A nanobody against ribosomal protein bL21

The target is large ribosomal subunit protein bL21 from the Patescibacteria group, possibly a single domain of it, and the binder is a 123-residue nanobody. All structures and outcomes here come from computation, and none is confirmed by experiment.

Target sequence: MTKFAVIGTGGKQYLVKEGDVVVVDNLGLEKGAKVSFDTLAVFEDQGKNLEIGRPLLQDKTKGELIENLKGDKIRVGRFKSKVRYRKVRGYRHQLSKVRIIEI

Starting design: QVQLVESGGGLVQAGGSLRLSCAASGSISNIIAMGWYRQAPGKERELVAAIRSDGKTKYADSVKGRFTISRDNAKNTVYLQMNSLKPEDTAVYYCNFRKVIDNRYSREVDNYWGKGTPVTVSS

Predicted starting complex, target first:
Amino acid sequence: MTKFAVIGTGGKQYLVKEGDVVVVDNLGLEKGAKVSFDTLAVFEDQGKNLEIGRPLLQDKTKGELIENLKGDKIRVGRFKSKVRYRKVRGYRHQLSKVRIIEI
Amino acid sequence: QVQLVESGGGLVQAGGSLRLSCAASGSISNIIAMGWYRQAPGKERELVAAIRSDGKTKYADSVKGRFTISRDNAKNTVYLQMNSLKPEDTAVYYCNFRKVIDNRYSREVDNYWGKGTPVTVSS
């Protein structure tokens, strides 16, 4: 029986299942760190069970950080002037790869 | 671009009934769930009812047996039939669609929210 969850992190939501490797916005953690995600809904395989938070479910979805990485694409035409210097931190999307361990 | 439009709210006496509707104003695919939430003044938004794309439903305990959620798959429309209304049901009701967007790295979930339709139940 496979559980799916809608999790929240970084202002975004993701549909994941146990054992998935997912890429989310940077978590600021080191390889091997345990991660907990807010869980908004849980679905069991074949749609047998449905849990939806009010807005959040009590239990969090657990994962483990695999690696941090940066997005490949820079919208190189995005910078029209150097006045936008303080936006450099978000210039390449910083991401985290996480394995989902427990829903 | 998708917008959700609620209708059917209003003022009703306790014990009465209302039927809320929420329709998408555009093409929308990969919906995994639709639902209704409500927010009374000074309170947080709370789930009222939800329906999965496969028909499975979930209700808040406070509305079980009185409210019925349903959907029209062909029209991407969700309904909430509210019977035996009580003053504590007074709130702004919001519809919500959850859509999956696949990208290279993950399956993101976008939420679409309506603007809300007020429901007032007088005693």

Numbering runs sequentially along each chain, with no antibody scheme. The starting design sits on two patches of the target. In the first, the binder's CDR3 lies along the strand holding Q13, Y14 and L15. Binder R107 and V109 form backbone-to-backbone hydrogen bonds with target L15 and Q13 respectively, and V109 also rests against that strand and target V6. Around them, binder V100 touches target L15, S106 and E108 touch target Y14, and Y105 touches target V23. Binder N111 hydrogen-bonds to target Q13, and R104 forms a salt bridge with target D72.

The second patch is largely hydrophobic. Target F43 meets binder I32 of CDR1 and R52 of CDR2, target L50 meets binder R52, K56 and K58, and target I52 meets binder L47 and A50. Each trial edits the binder and is compared with the parent, the best design so far.

Trial 1 changes R to L at position 52 and V to T at position 109. Checked in silico, the pair looks like a downgrade, and the parent stays. In the parent, R52 lies against target F43 and L50, and V109 sits among target V6, Q13, Y14 and L15. Leucine shortens the first side chain and removes its charge, while threonine puts a hydroxyl into largely nonpolar surroundings. The variant has no reliable pose, and either edit could be responsible.

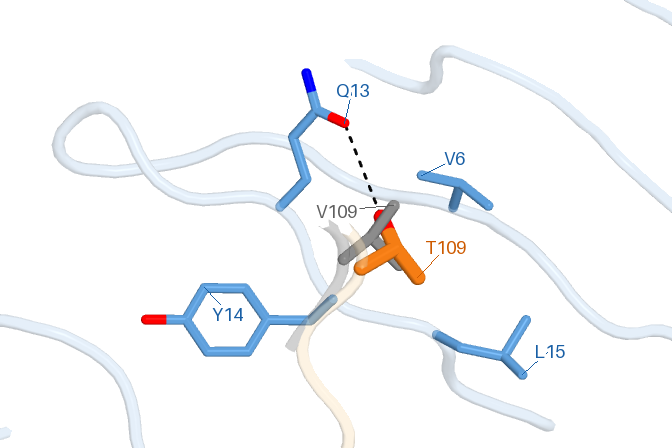
V to T at binder position 109 beside target V6, Q13, Y14 and L15, with the old side chain gray, the new one orange and target residues blue. Here and below, any dashes link polar atoms that lie close in one sampled model; only those that persist from model to model count as bonds in the text.

Trial 2 changes R to K at position 98 and R to P at position 107. With these included, the binder is predicted to fall far below the parent, and they are dropped. R98 only grazes target L40, A41 and I52, whereas R107 pairs its backbone with target L15. Proline lacks the amide hydrogen used in strand pairing, which makes it the likelier cause, though the edits are not separated and the variant cannot be placed with confidence.

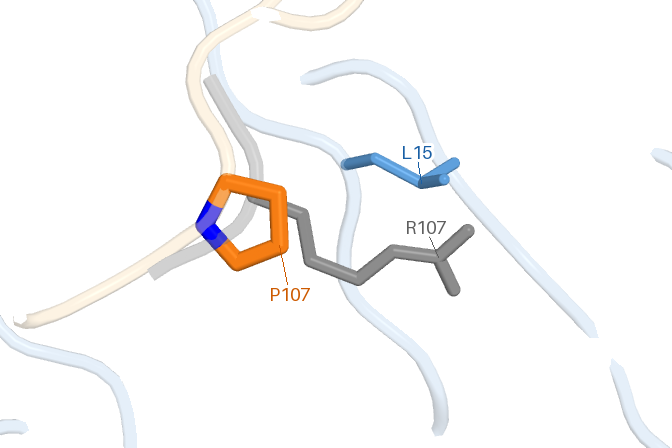
R to P at binder position 107, with target L15.

Trial 3 changes Y to Q at position 105 and V to I at position 109. The model says this greatly weakens the interface, so neither is kept. No dependable pose emerges. Glutamine gives up the aromatic ring that covers target V23, and isoleucine adds a carbon where valine is already closely surrounded. Lost coverage and crowding are both plausible.

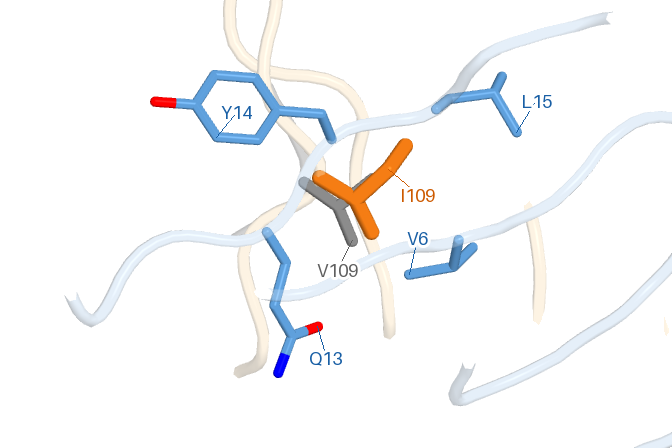
V to I at binder position 109, laid onto the parent's pose near target V6, Q13, Y14 and L15.

Trial 4 changes V to N at position 109 and N to D at position 111. Owing to these edits, the modelled complex weakens sharply, and the parent stands. The variant's placement is uncertain. Asparagine brings a polar amide to the site by target V6 and L15, where it may find no partner, and aspartate adds a charge to the position that hydrogen-bonds to target Q13. This trial cannot divide the cost between them.

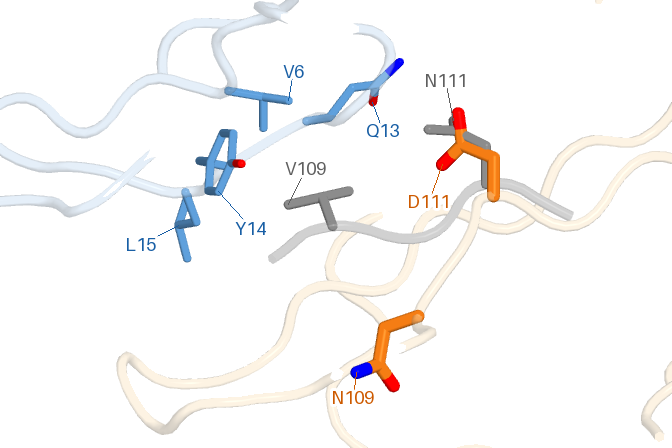
V to N at binder position 109 and N to D at 111, laid onto the parent's pose near target V6, Q13, Y14 and L15.

Trial 5 changes R to T at position 107. In this variant, predicted recognition of the target is poorer, and the edit is set aside. Threonine could still make the backbone hydrogen bond to target L15, yet no trustworthy pose appears. The arginine side chain, which lies against that leucine, therefore seems to matter in its own right.

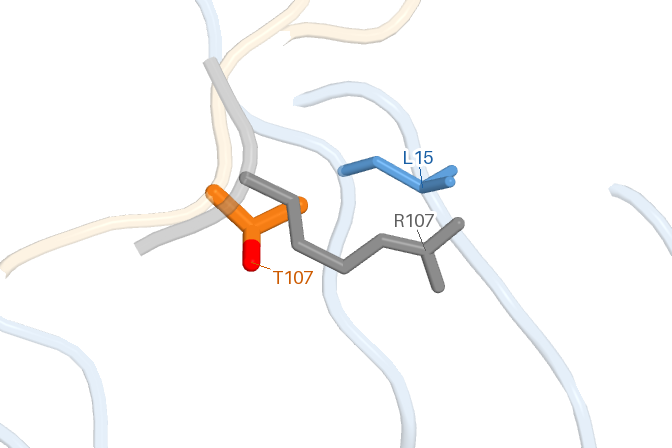
R to T at binder position 107, laid onto the parent's pose beside target L15.

Trial 6 changes K to W at position 58 and E to N at position 108. Modelling suggests that the binder loses much of its affinity, so the parent remains. K58 lies against target L50, and E108 against target Y14. A rigid indole may not fit where flexible lysine does, and asparagine offers the tyrosine less chain to rest on. With no credible pose, neither idea can be checked.

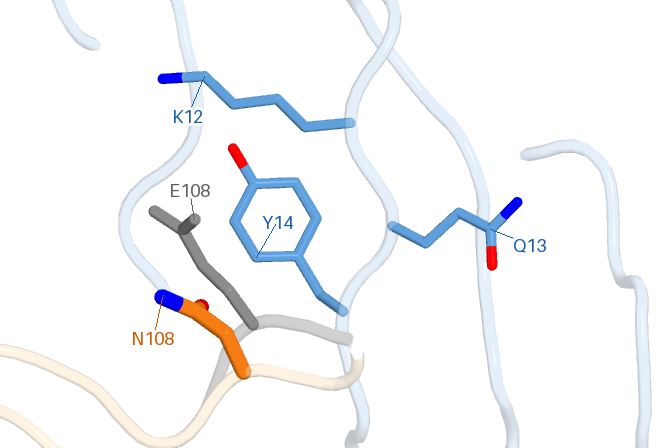
E to N at binder position 108, laid onto the parent's pose near target K12, Q13 and Y14.

Trial 7 changes R to I at position 107. In silico it looks like a large downgrade and is discarded. The model again settles on no pose. Isoleucine suits strands and might seem a natural neighbour for target L15, but like threonine it is short, branched and uncharged. Together the two edits suggest that this position needs the reach of arginine, its positive charge, or both.

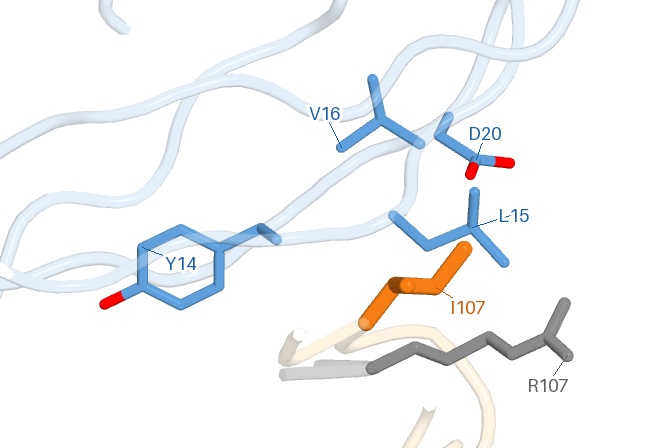
R to I at binder position 107, laid onto the parent's pose near target Y14, L15, V16 and D20.

Trial 8 changes R to Q at position 52, R to I at 107, E to G at 108 and N to L at 111. With this set, the binder is expected to trail the parent badly, and nothing carries forward. The edits alter the contact with target F43 and L50, remove the side chain against target Y14 and take away the polar group facing target Q13. The pose is unresolved, and since isoleucine at 107 is very costly alone, little can be learned about the others.

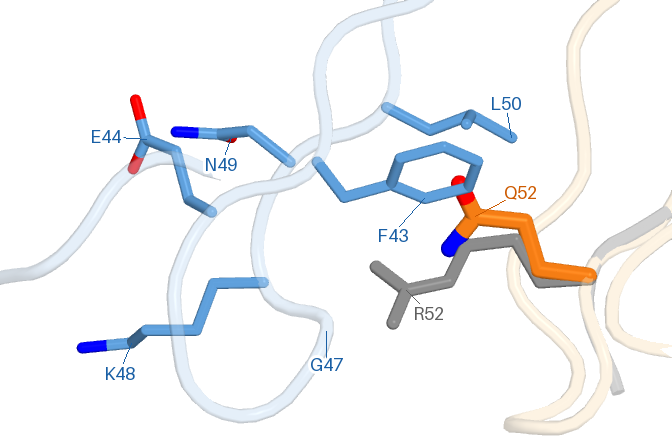
R to Q at binder position 52, laid onto the parent's pose near target F43, E44, G47, K48, N49 and L50.

Trial 9 changes S to N at position 106 and N to D at position 111. The model says the pair strengthens the interface, and this becomes the parent. S106 touches only target Y14, whereas N106 also reaches target V23 and hydrogen-bonds to its backbone. D111 keeps the hydrogen bond to target Q13, and binder K56 gains contact with target G47. The longer reach at 106 is the likeliest benefit, though it is not isolated. Aspartate appears tolerated at 111, which points to position 109 as the trouble in trial 4.

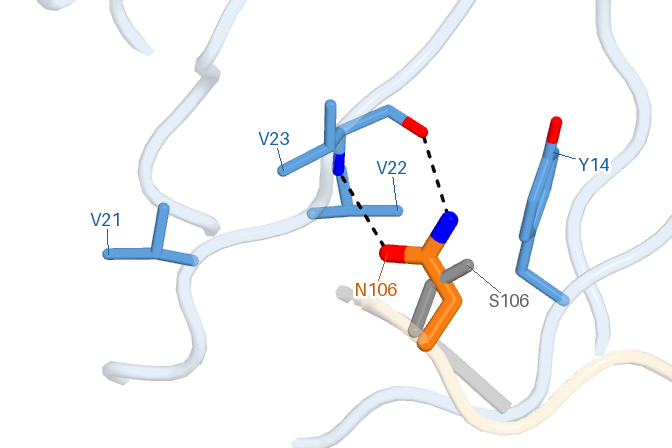
S to N at binder position 106, with target Y14, V21, V22 and V23.

Trial 10 changes I to L at position 32. As a result, the predicted complex strengthens, and the edit joins the parent. Both residues lie against target F43. Elsewhere, binder K56 makes contact with target L50, and binder Y105 loses a hydrogen bond to target D72. Leucine branches farther from the backbone and may fit the ring better, but the contacts offer no clear explanation.

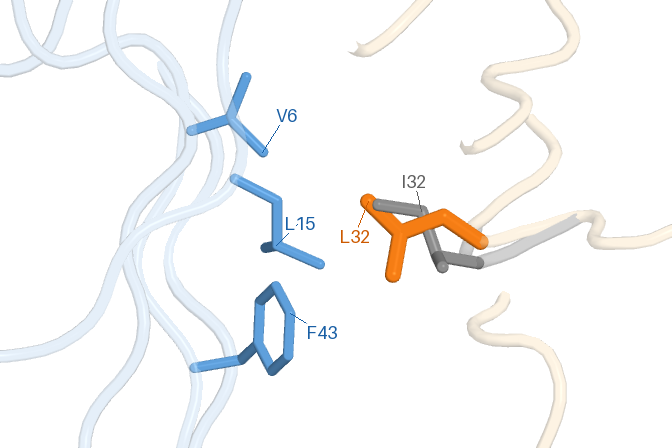
I to L at binder position 32, with target V6, L15 and F43.

Trial 11 changes D to E at position 110. Computed recognition of the target is about the same, so the parent is unchanged. Neither acid makes a steady contact with the target, consistent with a position that is indifferent to a little extra length. Binder R52 loses contact with target G47 and the backbone of N49, and binder K56 with target L50, at no evident cost.

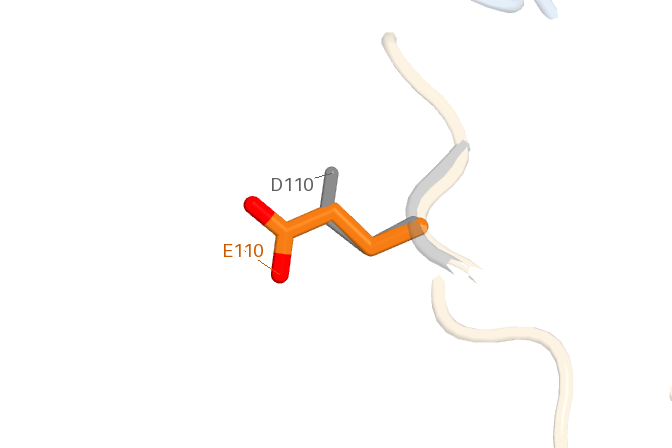
D to E at binder position 110, with no target residue close enough to draw.

Trial 12 changes N to D at position 106. Modelling suggests a steep loss of affinity, and asparagine stays. The variant has no convincing pose. Aspartate has nearly the same shape, but cannot donate a side-chain hydrogen bond to the backbone of target V23. Serine manages without that bond, so the added penalty probably comes from pressing a negative charge against target Y14 and V23.

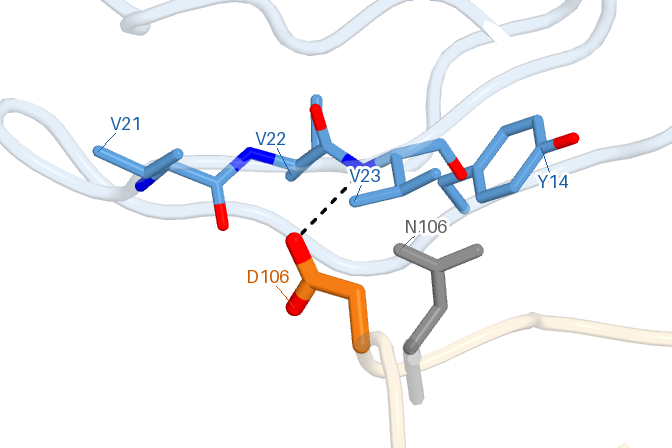
N to D at binder position 106, with target Y14, V21, V22 and V23.

Trial 13 changes A to I at position 33. Checked in silico, it looks like an upgrade and is carried forward. Alanine has no steady target contact, while isoleucine reaches target I52, and binder L32 and V100 both gain contact with target L15. Binder R52 and K56 give up some contacts with the target loop from G47 to N49, including hydrogen bonds. Fuller hydrophobic packing appears to outweigh them.

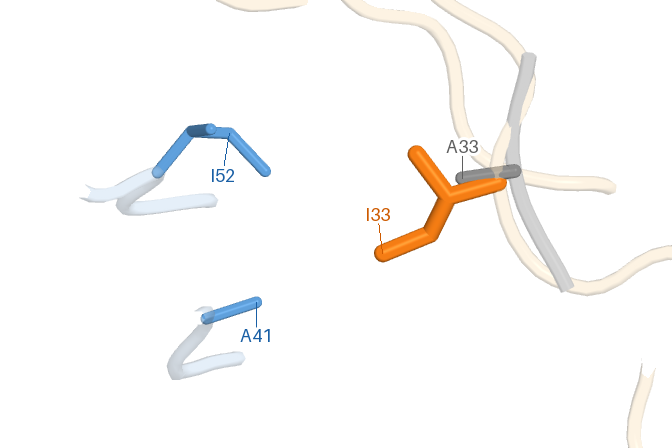
A to I at binder position 33, with target A41 and I52.

Trial 14 changes I to Q at position 33. With glutamine there, the binder is predicted to underperform the parent, so isoleucine stays. Q33 only brushes target L50 and I52. Binder A50 loses target I52 and binder V100 loses target L15, although binder R98 gains target L40. Taken with trial 13, this suggests that the site rewards nonpolar bulk and that size alone is not enough.

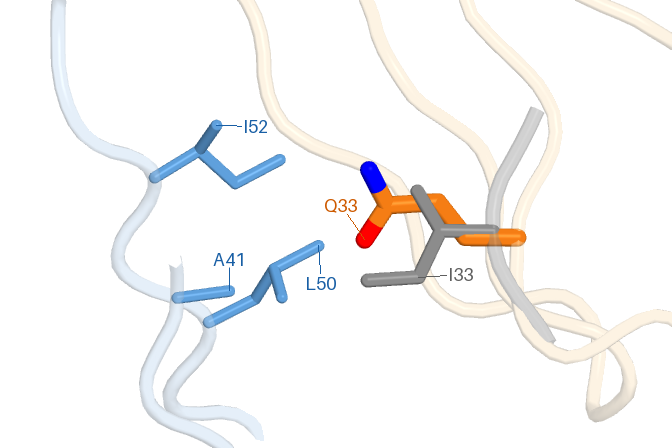
I to Q at binder position 33, with target A41, L50 and I52.

Trial 15 changes V to I at position 100. The model says this leaves the interface about as strong as before, and the edit is not taken up. Either residue touches target L15, but with isoleucine present, binder L32 no longer does. The extra carbon may simply trade one contact for another.

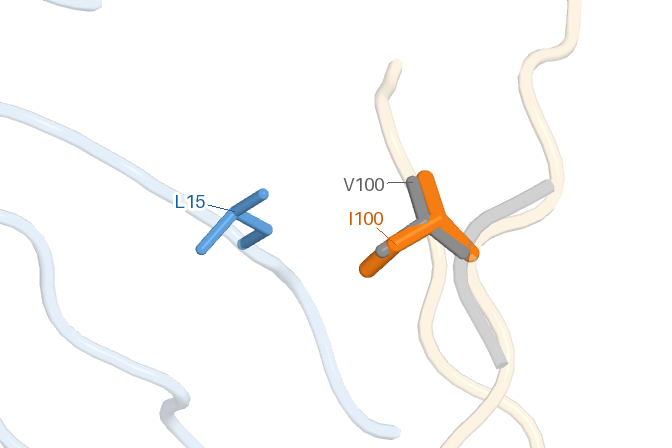
V to I at binder position 100, with target L15.

Trial 16 changes K to V at position 56 and D to E at position 110. Owing to the pair, the modelled complex strengthens, and both enter the parent. K56 touches target G47 and K48, whereas V56 touches target K48 and L50, and binder R52 gains a hydrogen bond to the backbone of target G47. Valine removes a positive charge next to a target lysine and offers the leucine a nonpolar surface. E110 still makes no steady contact and is neutral on the earlier parent of trial 11, so valine is the probable source of the gain.

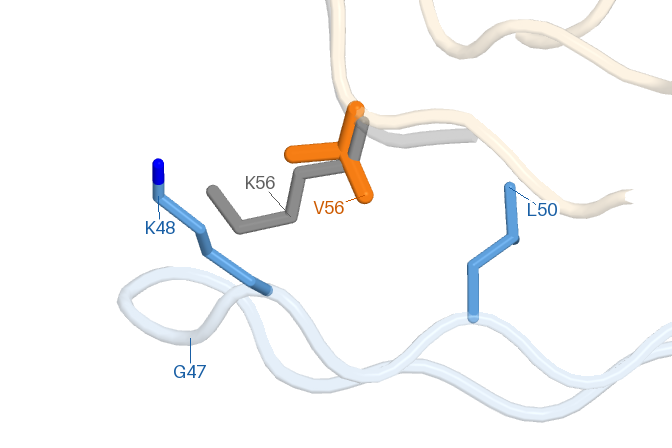
K to V at binder position 56, with target G47, K48 and L50.

Trial 17 changes S to D at position 29, R to K at 52, R to A at 98 and D to F at 102. Predicted recognition of the target is better, and all four are kept. R52 touches target F43 and hydrogen-bonds to the backbone of target E44 and G47, while K52 drops those bonds and lies against target F43 and L50. A98 loses arginine's glancing contacts, and positions 29 and 102 have no steady contact before or after. Binder I33 also loses its packing with target I52, and binder R107 with target L15. These contacts do not account for the gain, and no edit can be singled out.

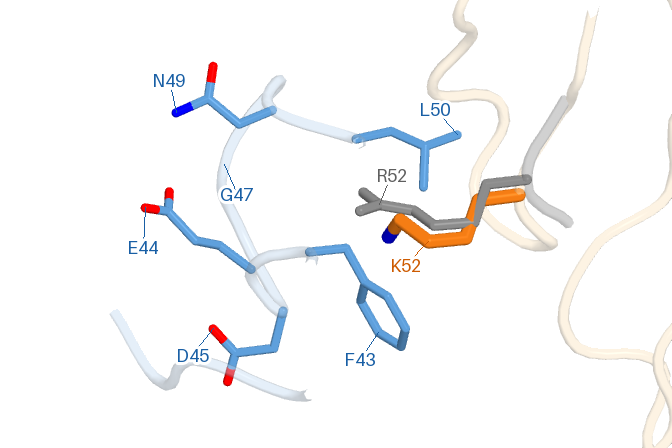
R to K at binder position 52, with target F43, E44, D45, G47, N49 and L50.

The design from trial 17 is the best overall, with a confidently modelled interface and predicted binding far better than at the start. It carries D29, L32, I33, K52, V56, A98, F102, N106, E110 and D111.

Final design: QVQLVESGGGLVQAGGSLRLSCAASGSIDNILIMGWYRQAPGKERELVAAIKSDGVTKYADSVKGRFTISRDNAKNTVYLQMNSLKPEDTAVYYCNFAKVIFNRYNREVEDYWGKGTPVTVSS

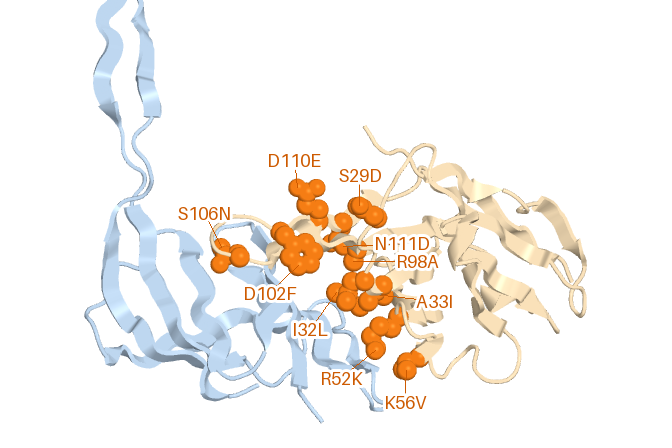
The whole final complex, with the target pale blue, the binder pale orange and side chains that differ from the start as orange spheres.

Against this target, the predictions favor a CDR3 that pairs its backbone with target Q13 and L15 through binder positions 109 and 107. Arginine is preferred at 107, where in the final design it forms a salt bridge with target D20 despite lying near target K17. Valine is the safest choice at 109, though its replacements are only tested alongside other edits. Position 106 suits a neutral amide that reaches the backbone of target V23, and 111 accepts asparagine or aspartate facing target Q13. Binder R104, Y105 and E108 keep their contacts with target D72, V23 and Y14 respectively.

Around target L15, F43, L50 and I52, the predictions favor nonpolar side chains: leucine at binder position 32, isoleucine at 33, valine or isoleucine at 100 and probably valine at 56. Long, basic side chains at 52 and 58 also lie along this surface, while hydrogen bonds to the target loop from G47 to N49 appear dispensable. The edits to avoid are a negative charge at 106, a short branched residue or probably proline at 107, and a polar side chain such as glutamine at 33.